Q: The target is an alkyl hydroperoxide reductase from an unclassified Candidatus Omnitrophota organism, possibly just one domain of it.

Target sequence: MRNLLTVGAFFVVLSWQGAIGASAQEGKELVGTPAPAWKLAEWFNSQPLSLEQLKGKVALVRWWTGPECPYCAASAPYLVQWDERYRRRGLIVVGIYHHKSPVPLTREHVGQLVERYGFRFPVAVDPDWWTLQQWWLKGRPQSWTSVSFLIDKRGIIRHVHPGGSYTEEEARAMESLIGKLLEEDVS

Starting minibinder: DEDEELLEKYIELSKEMKKIYKENGDIEKYQELEKESNKIMIEFMRRGKIQEFFEKYYEKKKKE

The two are predicted to dock like this:
Amino acid sequence: MRNLLTVGAFFVVLSWQGAIGASAQEGKELVGTPAPAWKLAEWFNSQPLSLEQLKGKVALVRWWTGPECPYCAASAPYLVQWDERYRRRGLIVVGIYHHKSPVPLTREHVGQLVERYGFRFPVAVDPDWWTLQQWWLKGRPQSWTSVSFLIDKRGIIRHVHPGGSYTEEEARAMESLIGKLLEEDVS
Amino acid sequence: DEDEELLEKYIELSKEMKKIYKENGDIEKYQELEKESNKIMIEFMRRGKIQEFFEKYYEKKKKE
């Protein structure tokens, strides 16, 4: 009777621990894939847009909510700043509102938030979260509903940022990547 | 029923998160609760009931 020979059960335990650690990096598997199409409504600051119309530009697509999302409020100035700095170089920011507040979802409600946060880039509403499900939630163990996507000029996802907040370090890394993607040749 | 229990849990989580934020409390605890509340919202979205959820949530909040 020698329990020292049961190596197989030991390997199974270690393998599971490694898999758990990898799952903490939400959305990494989406990098390198084409951005899906979207179905959005109630556009502000622009006519309705499609991702096909954005080819040739770097796109920052951000799901956000409010007013009871302090991290969305804290990150809003970065979105405004990047839009202002890089628009003429080919960045387009698209803010996508997903409703999580205990008030009716109306155009007026979303418009008040757009004004409050100073968003002058295109904003749309993801009613029923259908597009968020396709891009982020369906079939995935995600724990955040706010999320940012950096999409290159060919429509390929190059970075995914889970959650509504950016630390100063995360914001610097995202801005650096924006700059790199803007310099890439589409041909 | 299960939908009402989930809504009540979401409301409890939301109240606790608001308290933690207002008191400059434990940010890690806030984020744990946020992830729990997100799972409830995602469940309602999967069931095709996200709009019904917000209507019920609004009605309960209005009575407070």

How does this design sit?

A: All structures and binding effects here are model predictions, not experimental findings. Binder helix 2 runs past the target's Y71, W144, T145, L137 and W129, with its N38 hydrogen-bonding to target K100 and the S143 backbone. Helix 3 covers target D128, W129 and the H99 to P104 loop, while Y21 of helix 1 meets target P70.

Q: What does the binder substitution I50M do?

A: It is predicted to be neutral. In helix 3, isoleucine touches target D128 and W129, while methionine keeps only W129, and binder M41 picks up target K100. Either hydrophobic side chain seems adequate beside the tryptophan.

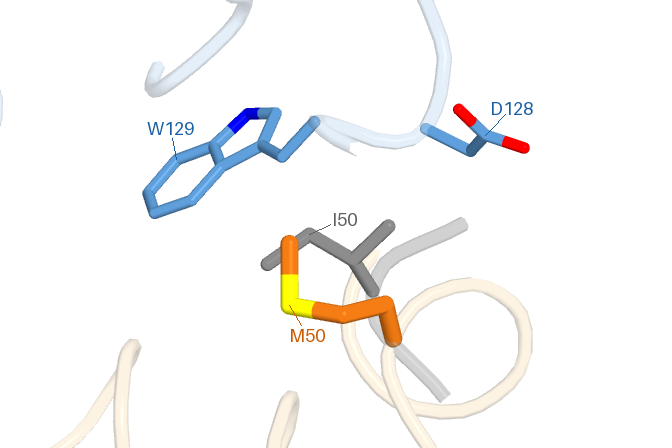
I50M beside target D128 and W129, with the old side chain gray, the new one orange and target residues blue. These views use one predicted model apiece and draw its polar contacts as dashes; the text goes by what most predictions agree on, which may be fewer bonds.

Q: And I50L with E55V?

A: The pair gives a predicted gain and becomes the baseline. Leucine keeps target W129 but leaves D128, and position 55, also in helix 3, has no stable target contact either way. Binder M41 gains target K100, while M45 loses W129. These contacts don't explain the gain or single out either substitution.

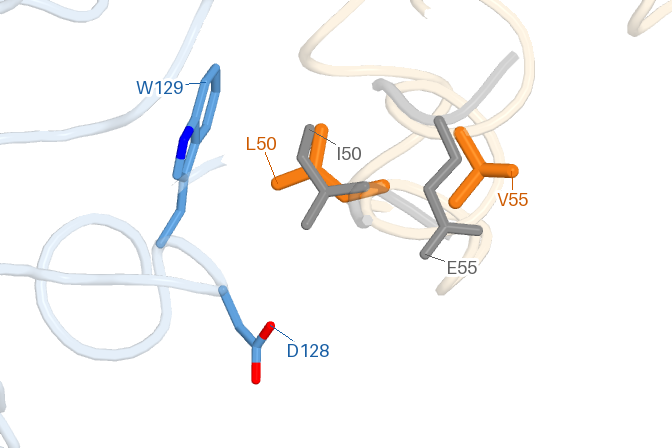
I50L and E55V, with target D128 and W129.

Q: What about N38L with Y58V?

A: Computed binding goes down sharply, and the model cannot place the mutant reliably. Leucine cannot make the hydrogen bonds of N38, and valine has less reach than Y58, which lies along target P102 to P104. Either could be responsible.

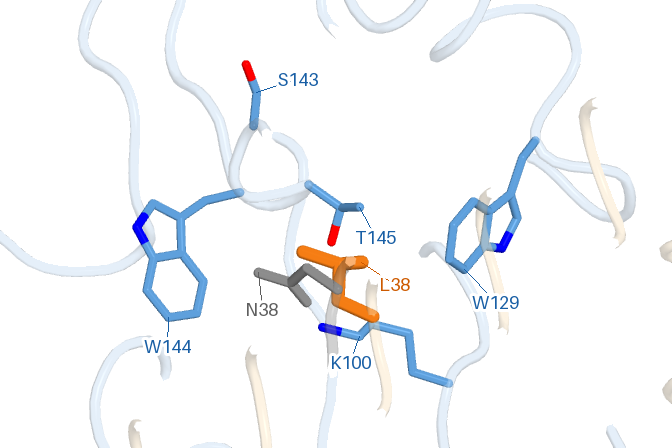
N38L amid target K100, S143 and T145.

Q: How does L50A with Y57F fare?

A: This mutant is predicted to diminish binding. Phenylalanine keeps the tyrosine's contact with target P102, but alanine no longer reaches W129. Binder M45 shifts from target Q133 and L137 toward D128 and W129. The lost leucine bulk is the likelier cause, though it isn't isolated.

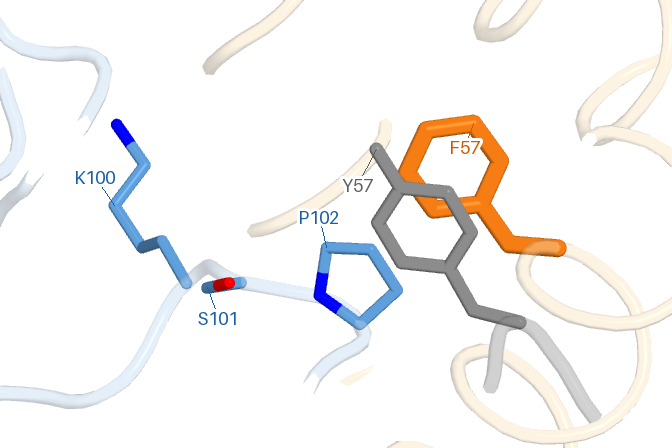
Y57F near target S101 and P102.

Q: What happens with Q31L?

A: Computed binding stays about level. Both side chains rest against target W144 from helix 2, suggesting that this contact doesn't need the glutamine's amide.

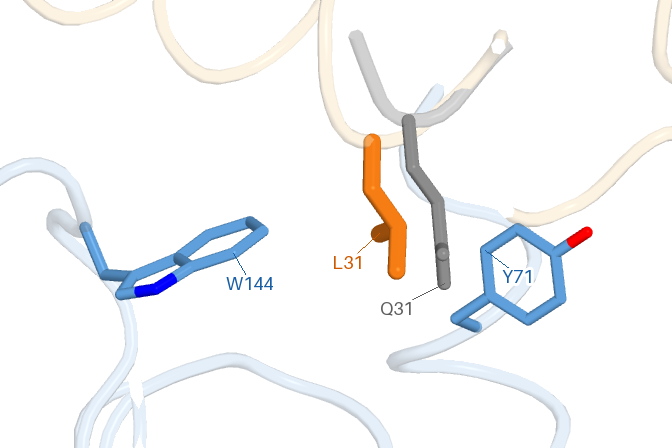
Q31L with target Y71 and W144.

Q: And Q31H with N38K?

A: There is a large predicted loss, with no dependable placement. Q31 touches target W144 in the baseline, and N38 bonds to target K100. A lysine at 38 would bring like charges together, a plausible cause, although the histidine may contribute.

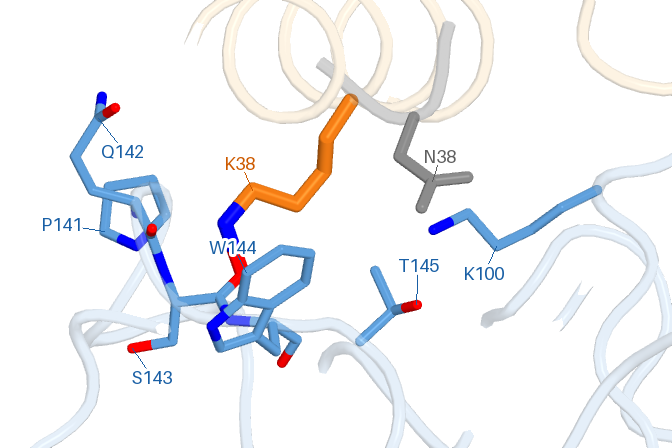
N38K near target K100, S143 and W144.

Q: What does K35R do?

A: It is predicted to boost binding and joins the baseline. Like lysine, arginine lies against target S143 and W144, and its flat guanidinium group may suit the aromatic ring better. Farther along helix 2, binder R46 gains a hydrogen bond to the target's L137 backbone.

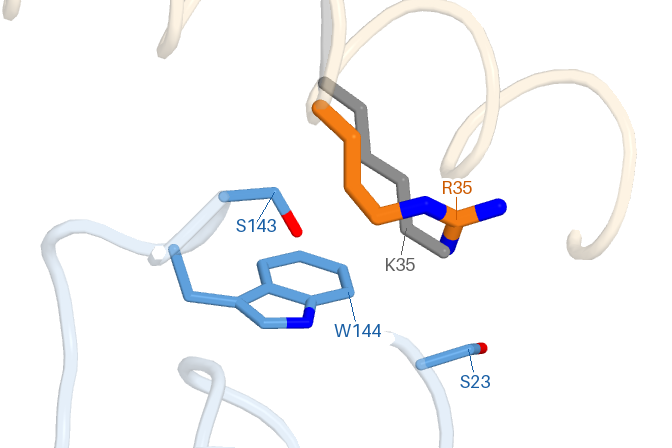
K35R beside target S143 and W144.

Q: How about L50E?

A: It is predicted to be strongly deleterious. Glutamate gives up the leucine's contact with target W129, while binder M41 loses target K100 and M45 loses Q133 and L137. A negative charge probably fits poorly beside the tryptophan and the acidic target D128.

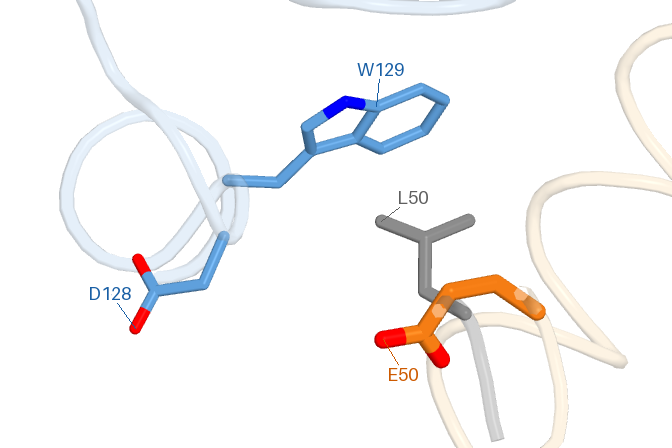
L50E with target D128 and W129.

Q: What of R35W with N38L?

A: Computed binding falls steeply, leaving the binder's position uncertain. The arginine against target S143 and W144 gives way to a bulky ring, and the N38 hydrogen bonds again become impossible. With N38L present, the tryptophan can't be judged separately.

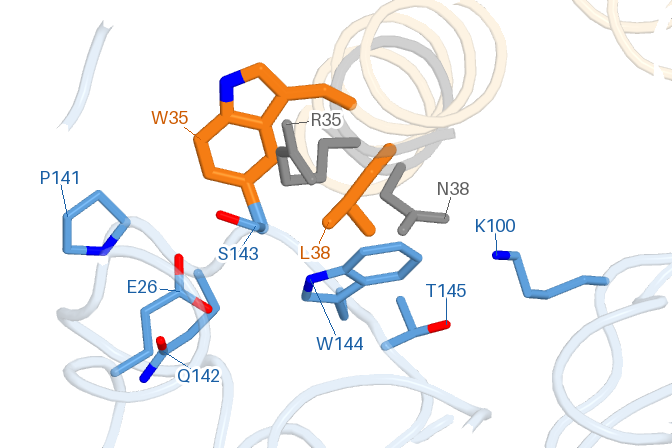
R35W and N38L near target K100, S143 and W144.

Q: And R46E with F54L?

A: The result is a predicted loss. R46 hydrogen-bonds to the target backbone at L137 and R140, whereas glutamate, unable to donate to carbonyls, makes no lasting contact. In helix 3, leucine keeps the phenylalanine's contacts with target H99 and K100. That points toward R46E, without excluding F54L.

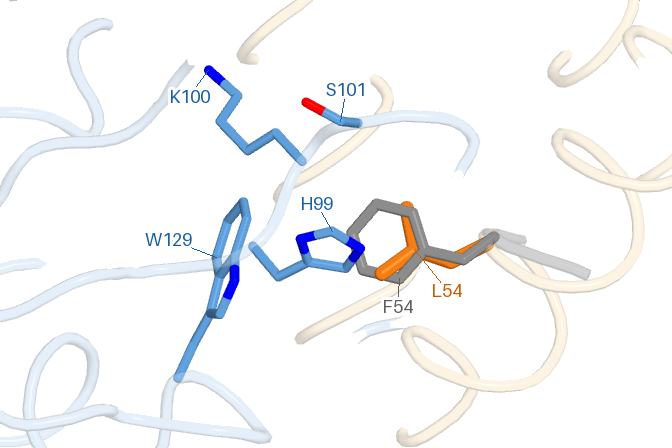
F54L beside target H99 and K100.

Q: What does K39V change?

A: It is predicted to be neutral. Lysine and valine both touch target S143 from helix 2, so the charge appears dispensable.

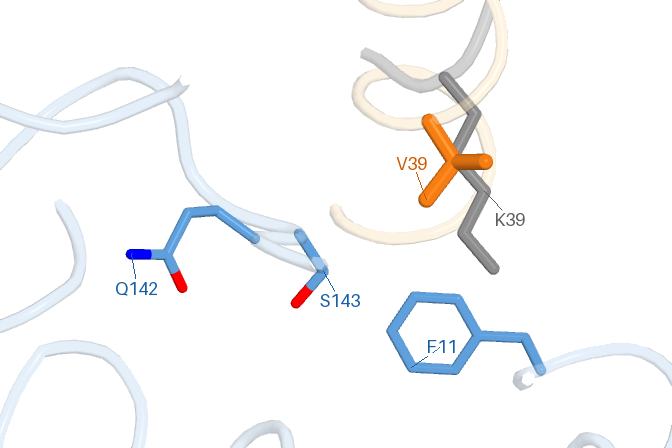
K39V near target Q142 and S143.

Q: How does E34W with I42M do?

A: This pair is predicted to diminish binding greatly, and no reliable arrangement emerges. In the baseline's helix 2, E34 meets target W144 and I42 fits against L137 and T145. Tryptophan may crowd the first site, or flexible methionine may fill the second poorly.

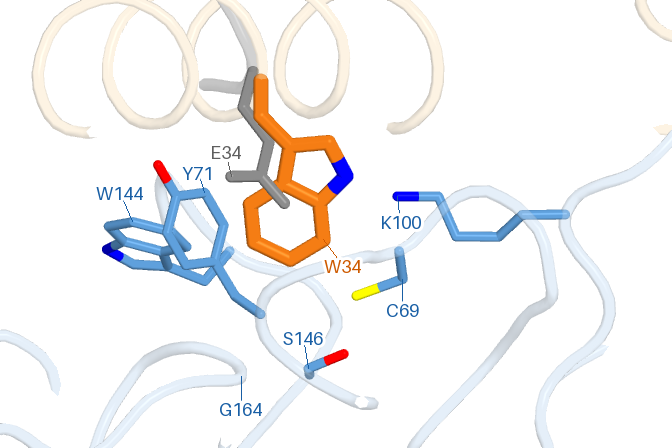
E34W near target Y71, K100 and W144.

Q: What about Y21V with M45S?

A: Computed binding goes down a long way. Valine loses the tyrosine's contact with target P70. In helix 2, M45 touches target Q133 and L137; serine instead touches W129 and hydrogen-bonds to Q133 and the D128 backbone. Binder R46 also loses target R140, and Y58 loses P102. The new polar contacts apparently don't compensate, but the blame can't be divided.

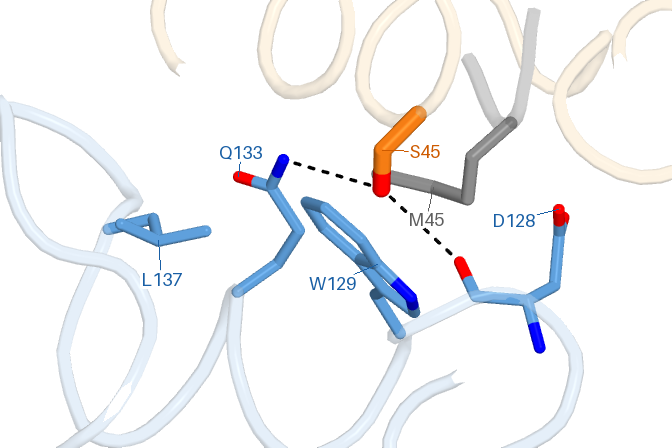
M45S with target D128, W129, Q133 and L137.

Q: And N38V with K39L?

A: The mutant shows a large predicted loss and cannot be positioned with confidence. Valine cannot hydrogen-bond to target K100 or S143 as N38 does. Since position 39, beside S143, tolerates a hydrophobic valine, N38V is the stronger suspect.

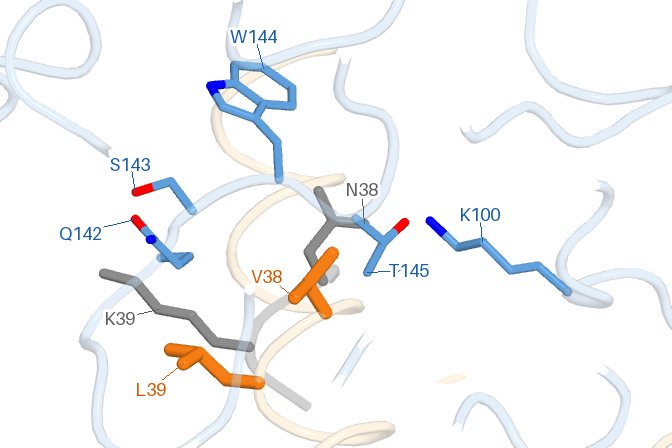
N38V and K39L near target K100, S143 and T145.

Q: What does I42S with L50V do?

A: It is predicted to be highly deleterious, with the binding geometry unresolved. Both side chains shrink, probably removing hydrophobic cover from target L137 and T145 at position 42 and from W129 at position 50.

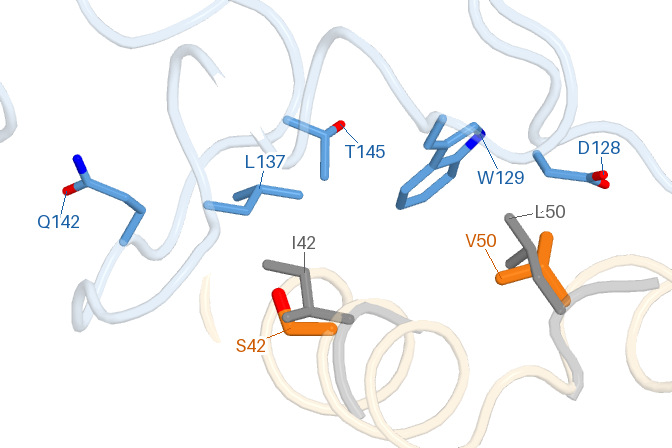
I42S and L50V overlaid on the baseline's pose, with target W129, L137 and T145.

Q: And M41A with M45A?

A: The pair is predicted to be beneficial and becomes the baseline. Position 41 loses target K100 but keeps W129. A45 leaves target L137, touches W129 and hydrogen-bonds through its backbone to Q133, while binder F54 trades target H99 for S101. Small, helix-favoring alanines may let helix 2 settle closer, though neither is tested alone.

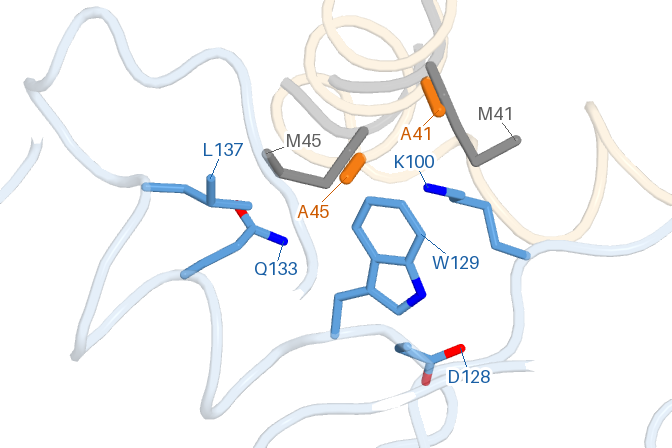
M41A and M45A with target K100, W129, Q133 and L137.

Q: Which design is best overall?

A: That last mutant, carrying K35R, M41A, M45A, I50L and E55V. Its predicted binding is far better than the start's, and its interface is modelled with confidence.

Final sequence: DEDEELLEKYIELSKEMKKIYKENGDIEKYQELERESNKIAIEFARRGKLQEFFVKYYEKKKKE

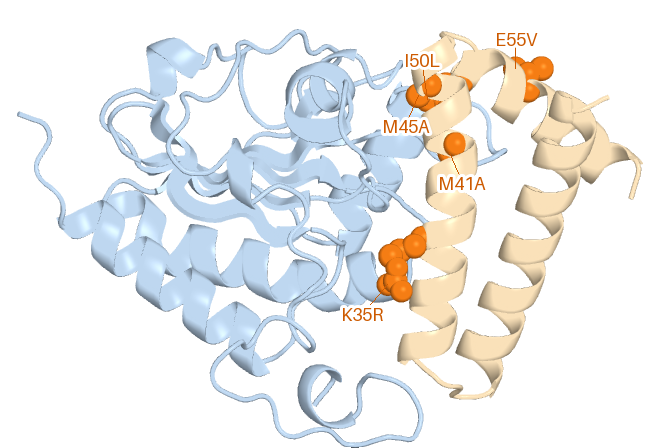
The final complex, with the target pale blue, the binder pale orange and side chains that differ from the start as orange spheres.

Q: What does this target want from a binder?

A: The predictions favor arginine at binder position 35 against target W144, alanines together at 41 and 45 beside W129, and a sizeable hydrophobic residue at 50, where glutamate should be avoided. They also favor keeping N38 for its hydrogen bonds to target K100 and S143. Every mutant replacing it shows a large predicted loss, though each carries a second substitution.

Paired substitutions likewise suggest keeping the binder's I42 against target L137 and T145, R46 for backbone hydrogen bonds and Y21 at P70, and they advise caution with bulk at 34 or a small residue at 58. Positions 31 and 39 appear more forgiving, accepting leucine and valine respectively.